# Mutating a helical minibinder against an ATP synthase epsilon subunit

The starting design was a 94-residue minibinder with three helices, set against the probable ATP synthase epsilon subunit from Planctomycetia. Helix 1 touched both the target's strands and its helical region, helix 2 lay mainly on the strands and nearby loops, and helix 3 followed the helical region from A107 to T126.

Target sequence: MNLTLNTPNEIVLNLTVNKVVAEGTHGSFCLLPRHVDFLAALVPGLLSWVDETGKESFAAVGNGILVKRANDVYVSAEAASHGTELEELRRLVREEFSQMDEQQRAAHTAVARLEADFLRRTMALTEDHVV

Starting binder sequence: MTLKEAIAYVNGNMPMMVIKVVLDKKLSDEEKLEELDKIYEHTKNQIILVIPFFTDEKDEEAIKKFDEKVDKLLKELIKETAETVLKAKAEENN

In silico complex, binder last:
């Protein structure tokens, strides 16, 4: 099973794996190679995988989308980090990927009034394409 | 997960990334434009990943037209988001 993890800036991971665990909006979930096609929205959390040698590894991921299509797993996240201690990854999730400062929060409030309009425009486009 | 839920998540995440770029004091105006372009490509790729769960469309011309409409829409949404963030920042300082 192929795992690709990308952010706006880079492809963070691209490897063969036997297992993926991620944090969805409805809780943690596990994907094995024979799992049916799957789509999930991710919350800030840990992404874990088991490689072909049986080694478990971890990354911190921000908000994003996970897609499994046949043998391919794509994780598209706004931010990601790996290659450090598990406790530091947990800190990144808790303190950086899950947080907004005061200016960012005020700006988010301002753009929140656009969310319904953006959703309507995007849904109109996708509904014309979806059978 | 429904199509509406999937699109709401993609659309909800895009403004957050735009806010962080526009308010970043360490970026020049040129660097902000480059980062917004990366956010555009990222968001487009998320929509392209999601849509096949809800359609079996195989007509290459229809797929191309959809891709072009997504391009145009996302550029508009990112611009409107950035403008709204800058307007809110200016009003807060007054």
């Amino acid at each position: 099973m192929n795992l690709t993890l990308n952010t706006p800036n880079e492809i963070v991971l691209n490897l063969t794996v036997n297992k993926v665990v991620a944090e969805g909006t409805h809780g943690s979930f596990c994907l094995l190679p024979r799992h049916v096609d799957f789509l999930a929205a991710l919350v800030p959390g840990l992404l874990s995988w088991v490689d072909e040698t049986g080694k478990e590894s971890f990354a911190a991921v921000g908000n994003g989308i996970l897609v499994k299509r046949a043998n391919d797993v794509y994780v598209s996240a706004e931010a990601a980090s790996h290659g450090t201690e598990l406790e530091e990854l947990r800190r990144l999730v808790r303190e950086e990927f899950s947080q907004m400062d005061e200016q960012q929060r005020a700006a988010h409030t301002a753009v929140a009034r656009l969310e319904a309009d953006f959703l309507r425009r995007t849904m109109a486009l996708t509904e014309d394409h979806v059978v | 997960m429904t199509l509406k839920e999937a699109i709401a998540y993609v659309n909800g995440n895009m403004p957050m990334m735009v806010i962080k770029v526009v308010l970043d004091k360490k970026l020049s105006d040129e660097e902000k434009l480059e980062e917004l372009d990366k956010i555009y490509e990222h968001t487009k790729n998320q929509i392209i990943l999601v849509i096949p769960f809800f359609t079996d469309e195989k007509d290459e011309e229809a797929i191309k037209k959809f891709d072009e409409k997504v391009d145009k829409l996302l550029k508009e949404l990112i611009k409107e988001t950035a403008e709204t963030v800058l307007k809110a920042k200016a009003e807060e300082n007054n």

All structures and binding outcomes here were computed, and none was measured experimentally. Each variant was compared with the baseline, the best design up to that point. Mutated residues always belong to the binder, and the residues they touch to the target.

## 1. L3H and I7T

In helix 1, L3 packed on the target's M123 and V130, and I7 on L119, T122 and M123. When L3H and I7T were modeled, the complex was destabilized. H3 gained a hydrogen bond to T126 and T7 kept the same partners, but polar side chains probably suited this largely hydrophobic patch less well.

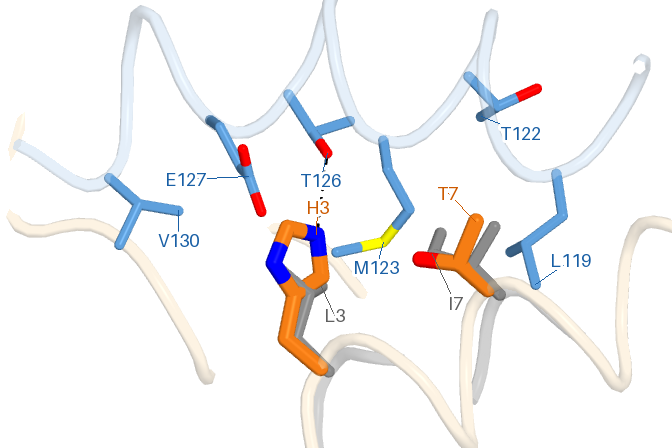
L3H and I7T near target L119, T122, M123 and T126, with old side chains gray, new ones orange and target residues blue. Dashes in these pictures mark polar contacts in a single prediction; the text goes by what most predictions agree on, which may be fewer bonds.

## 2. Y9H and H42F

Y9 in helix 1 rested on A41 and I65, and H42 in helix 2 on T7, P8, S76 and A77. With Y9H and H42F, the predicted verdict was improvement, and this became the baseline. H9 hydrogen-bonded to the backbone of L42 and G64, while F42 extended its packing to E78. Either gain could have been responsible.

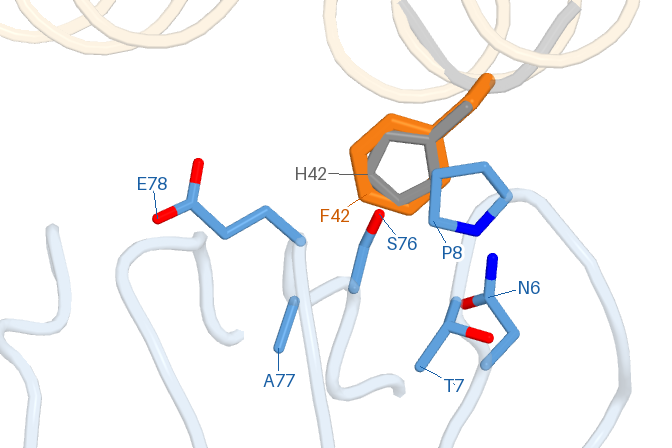
H42F among target T7, P8, S76, A77 and E78.

## 3. F42Y and A62L

F42 sat against T7, P8 and S76 to E78, whereas A62 in helix 3 only grazed H129. F42Y with A62L decreased predicted affinity. Y42 made backbone hydrogen bonds to S76, A77 and E78, and L62 remained peripheral. The new bonds may not have repaid the cost of taking a hydroxyl out of water.

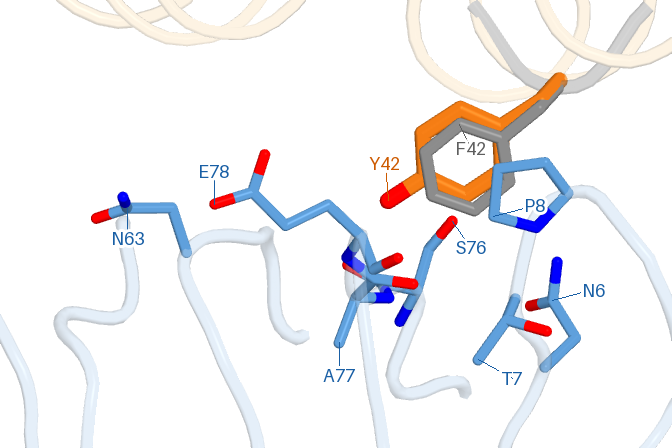
F42Y beside target T7, P8, S76, A77 and E78.

## 4. A6K and E76D

A6 in helix 1 hardly reached L39, and E76 in helix 3 formed a salt bridge with R121. Modeling A6K and E76D greatly destabilized the complex. K6 packed on L39 and hydrogen-bonded to its backbone, but the shorter D76 held no steady contact. Both the lost bridge and a charge beside leucine were plausible costs.

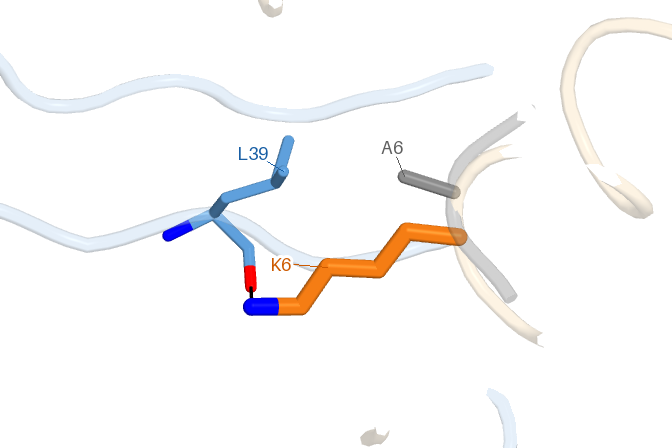
A6K next to target L39.

## 5. A8I and E76Q

A8 in helix 1 lay against L119, and E76 paired with R121. For A8I with E76Q, the prediction was impaired binding. I8 still touched L119, and Q76 reduced the salt bridge to a hydrogen bond. The binder's L3 and I7 also lost M123, so crowding by isoleucine may have added to the loss of charge.

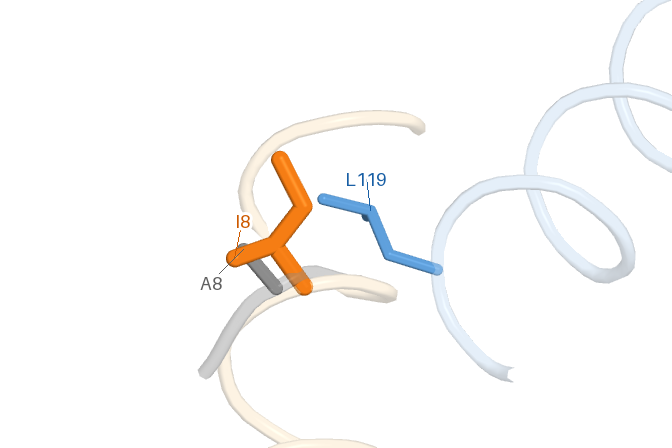
A8I against target L119.

## 6. L23W and L77F

L23 in helix 1 contacted Q103 and Q104, and L77 in helix 3 contacted F118. Together, L23W and L77F lowered the computed affinity. W23 exchanged Q104 for A107, F77 added E115, and the binder's E80 lost its salt bridge to R121. The larger rings may have shifted how the helices sat.

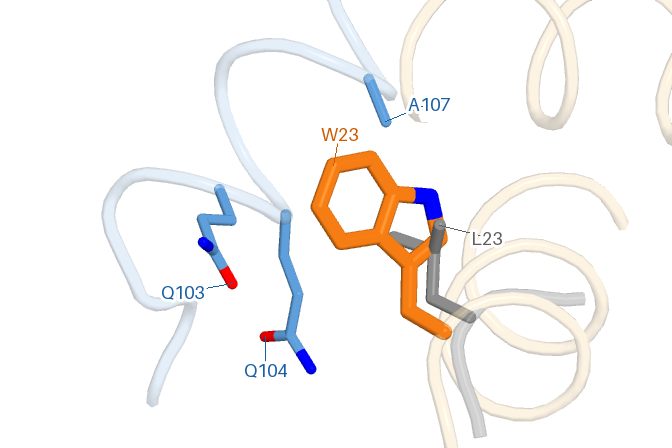
L23W near target Q103, Q104 and A107.

## 7. P52L and L77F

P52 in helix 2 packed on R69, and L77 on F118. When P52L and L77F were modeled, the complex was about as stable as before, and the baseline stayed. The L52 backbone hydrogen-bonded to R69, replacing a bond from the binder's L49, and F77 reached L114, E115 and F118. Phenylalanine seemed tolerable here, which pointed to tryptophan as the likelier problem in variant 6.

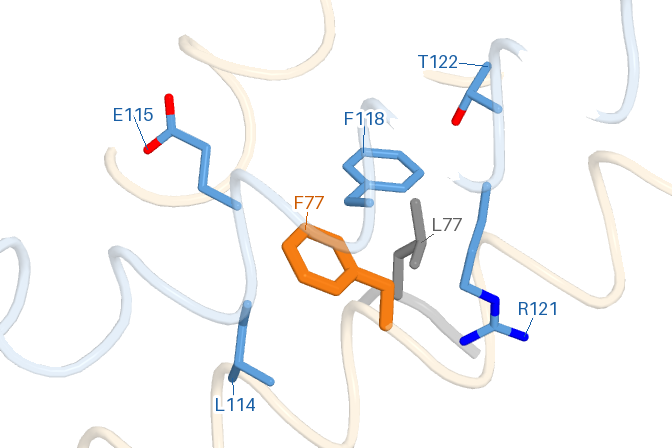
L77F beside target L114, E115 and F118.

## 8. N11S and Q46H

N11 in helix 1 hydrogen-bonded to T122 and the F118 backbone. Q46 in helix 2 packed on I65 and bonded to both the side chain and backbone of S76. With N11S and Q46H, predicted binding was severely impaired. S11 merely packed on F118 and H46 on I65. Losing the hydrogen bonds at one or both sites probably explained the drop.

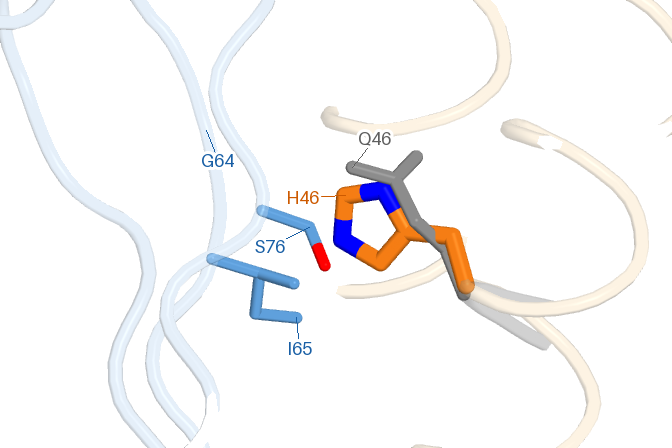
Q46H near target G64, I65 and S76.

## 9. N11G and P52K

N11 bonded to F118 and T122, and P52 leaned on R69. N11G with P52K left predicted affinity essentially unaltered, and neither was kept. G11 scarcely touched the target, while R69 gained a bond to the K52 backbone and a salt bridge to the binder's D56. Unless those gains masked a loss, N11 was dispensable, making Q46H the stronger suspect in variant 8.

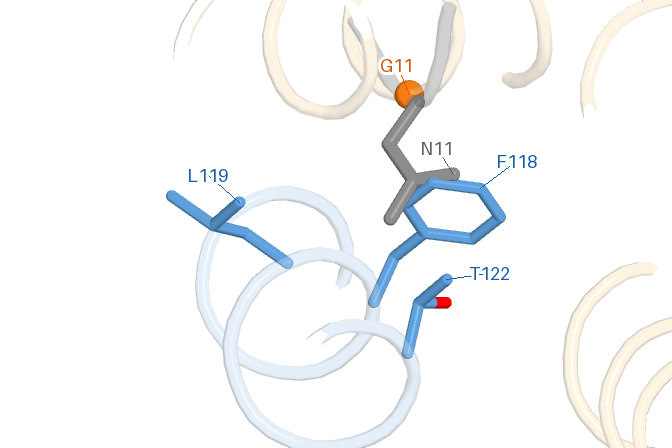
N11G facing target F118, L119 and T122.

## 10. K4Y and L23V

In helix 1, K4 lay across L119 and M123, and L23 across Q103 and Q104. Modeling K4Y and L23V had little effect on the complex's stability, so the baseline stood. Y4 kept both partners and V23 kept only Q103. Neither lysine's charge nor leucine's full length appeared essential.

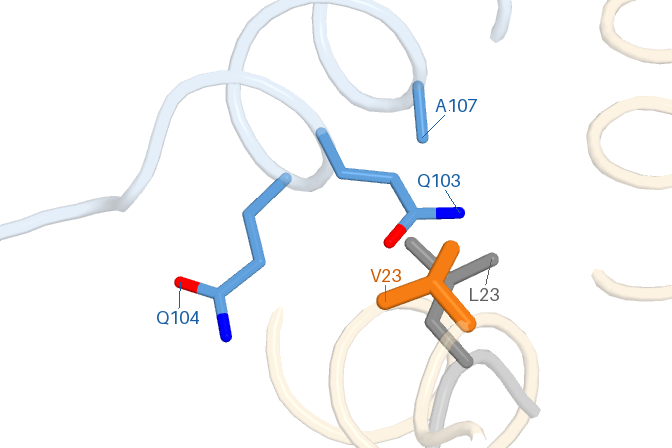
L23V near target Q103, Q104 and A107.

## 11. H9Y and L73W

H9 touched A41 and bonded to the L42 and G64 backbone, while L73 in helix 3 packed on R121, T122 and L125. For H9Y with L73W, the predicted verdict was marked impairment. Y9 retained those bonds and added one to N63, and W73 kept leucine's partners. However, the binder's L3, I7 and A8 lost contacts with M123 or L119, suggesting that added bulk displaced helix 1.

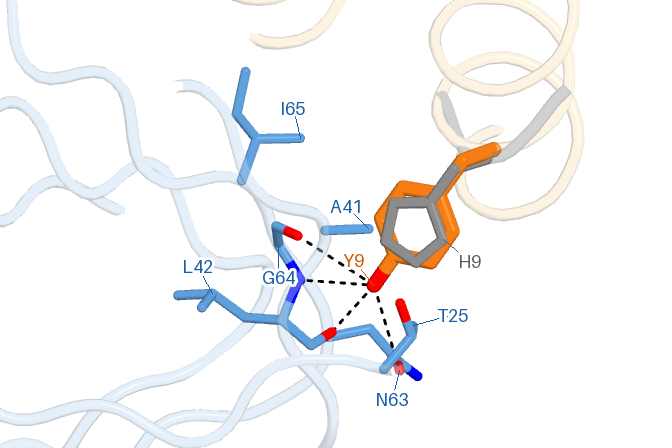
H9Y among target A41, L42, N63, G64 and I65.

## 12. H9Y and T55S

H9 held the L42 and G64 backbone, and T55, in the loop after helix 2, touched H129. H9Y with T55S decreased predicted affinity. This time Y9 lost the G64 bond, while S55 gained one to the H129 backbone. Both returns to tyrosine had fared worse, consistent with a preference for histidine, though neither isolated it.

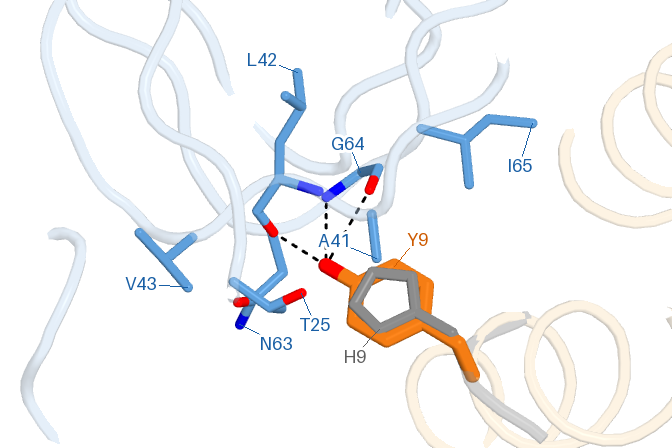
H9Y beside target A41, L42 and G64.

## 13. E80G and V85L

In helix 3, E80 packed on F118 and bridged to R121, despite lying near the like-charged D117. V85 touched A107. When E80G and V85L were modeled, the complex was destabilized. L85 added V111, but G80 only brushed L114. Glycine gave up the packing and salt bridge and may also have loosened the helix.

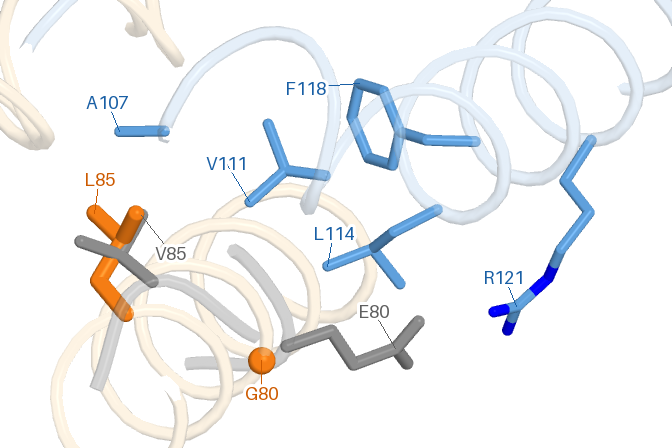
E80G and V85L along target A107, V111, L114, F118 and R121.

## 14. L23Q and F42V

L23 met Q103 and Q104, and F42 spanned T7, P8 and S76 to E78. With L23Q and F42V, binding was predicted to be far weaker. Q23 kept only Q103 and V42 only P8. Since losing Q104 had been tolerated in variant 10, removal of the aromatic ring was the likelier cause.

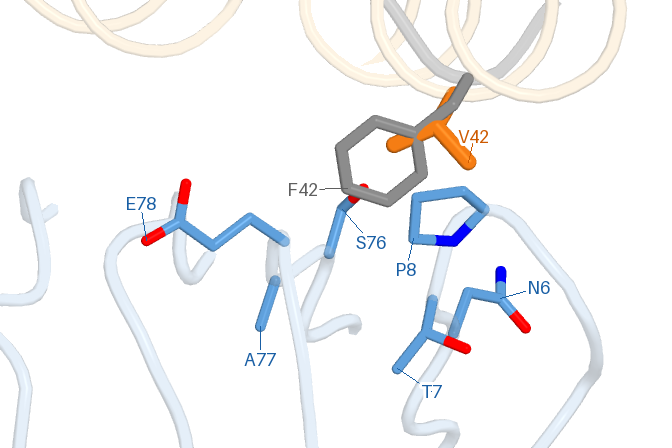
F42V facing target T7, P8, S76, A77 and E78.

## 15. A6M and P15S

In helix 1, A6 made only glancing contact with L39, as did P15 with V111. A6M with P15S increased predicted affinity, and both entered the baseline. M6 packed on L39, A40, A41 and I65, while S15 stayed marginal. Methionine probably filled unused hydrophobic space, although removing a proline from the helix could also have helped.

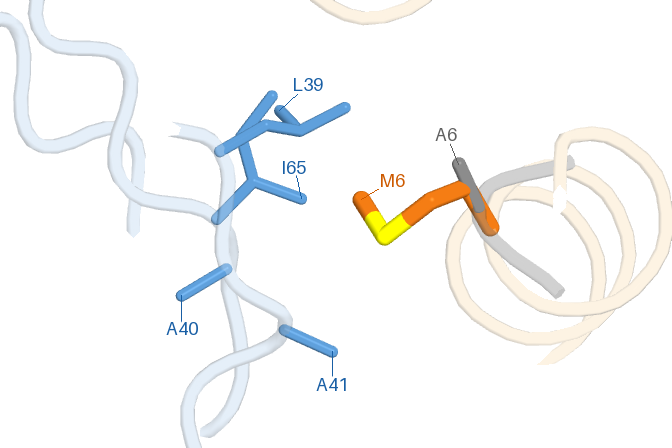
A6M against target L39, A40, A41 and I65.

## 16. K4E and A88V

K4 rested on L119 and M123, and A88 in helix 3 just reached A110. Modeled with K4E and A88V, the complex was about equally stable, and neither was retained. E4 kept both partners and V88 touched A106. Position 4 apparently needed a side chain to lay across the patch, with little regard for charge.

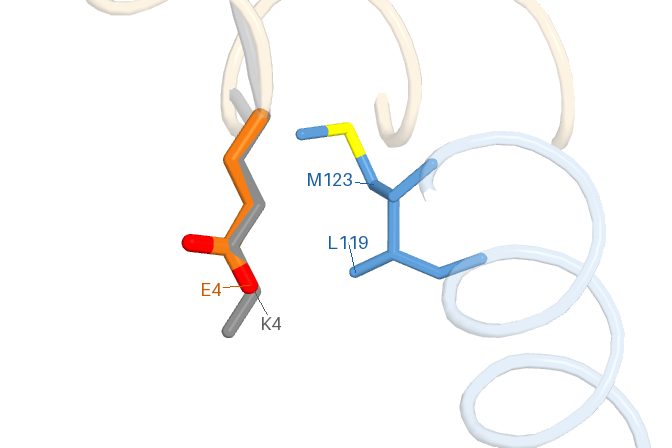
K4E over target L119 and M123.

## 17. I7M and F54I

I7 packed on L119, T122 and M123, and F54 in helix 2 on L39. For I7M with F54I, the computed verdict was impairment. M7 lost L119, I54 moved from L39 to T126, and the binder's E80 lost its bridge to R121. Shape seemed to matter even when the replacements stayed hydrophobic.

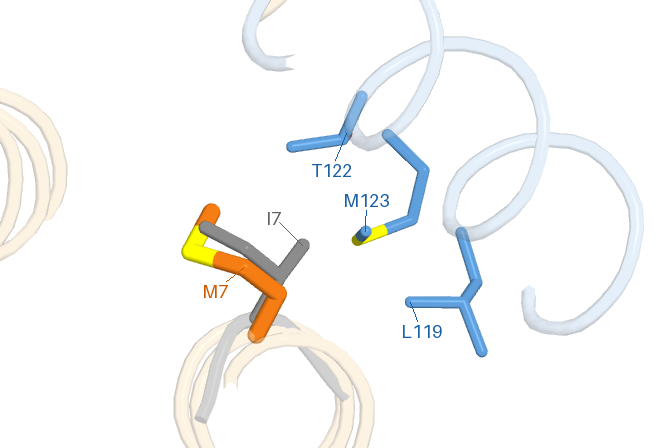
I7M near target L119, T122 and M123.

## 18. A62S and V85E

In helix 3, A62 skimmed H129 and V85 packed on A107. A62S with V85E reduced predicted affinity. S62 remained marginal, and E85 largely lost contact with A107. A carboxylate was probably a poor partner for that small nonpolar surface.

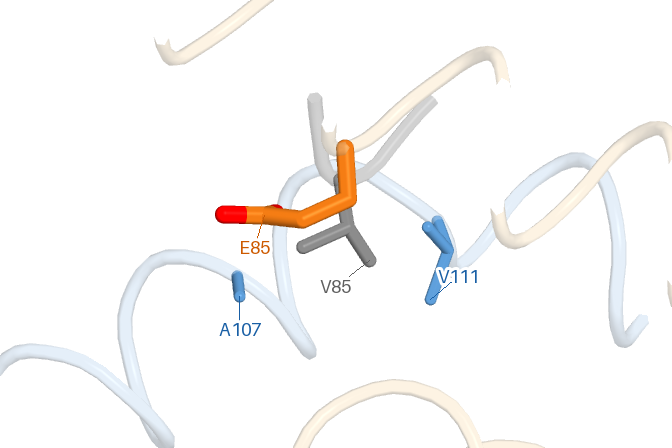
V85E near target A107 and V111.

## 19. M1W and I19Q

The N-terminal M1 touched A41, and I19 in helix 1 packed among Q104, A107, H108 and V111. Modeling M1W and I19Q strongly destabilized the complex. W1 gained contacts with T25, H26 and A40. Q19 bonded to the H108 backbone but lost Q104 and V111. Weaker hydrophobic packing there was a plausible cause, though the tryptophan could not be cleared.

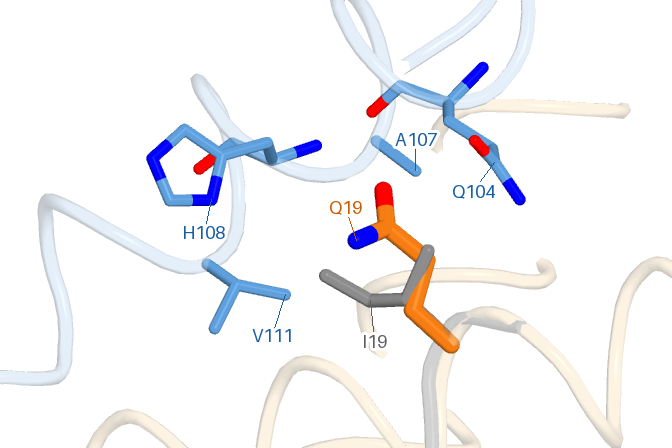
I19Q among target Q104, A107, H108 and V111.

## The best design

Variant 15, carrying A6M, Y9H, P15S and H42F, was the best overall. It had a confidently modeled interface and was predicted to bind better than the starting design.

Final binder sequence: MTLKEMIAHVNGNMSMMVIKVVLDKKLSDEEKLEELDKIYEFTKNQIILVIPFFTDEKDEEAIKKFDEKVDKLLKELIKETAETVLKAKAEENN

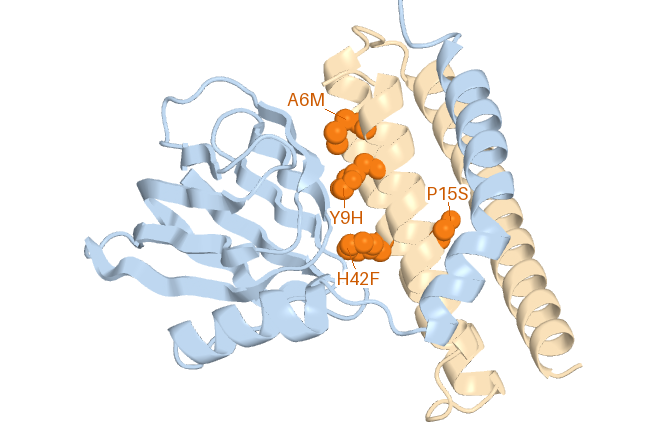
The final complex, with the target pale blue, the binder pale orange and side chains that differ from the start as orange spheres.

## What this target wants from a binder

Because mutations came in pairs, these preferences were inferred. On the target's strands and loops, the predictions favored a long nonpolar side chain at binder position 6 against L39 to A41 and I65, and histidine at 9 for the L42 and G64 backbone. They also favored phenylalanine at 42 over P8 and A77, and glutamine at 46 bonding to S76.

Along the target's helical region, they favored aliphatic residues at binder positions 3, 7, 19 and 73, covering M123, L119, V111 and L125 respectively, with glutamates at 76 and 80 for R121. Positions 4, 52 and 77 looked more permissive.

The predictions argued against shrinking the binder's F42, shortening or neutralizing its E76, placing polar groups on the hydrophobic patches, and adding tryptophan at positions already in contact. New hydrogen bonds often appeared in variants predicted to bind worse, so preserving close packing looked the better guide.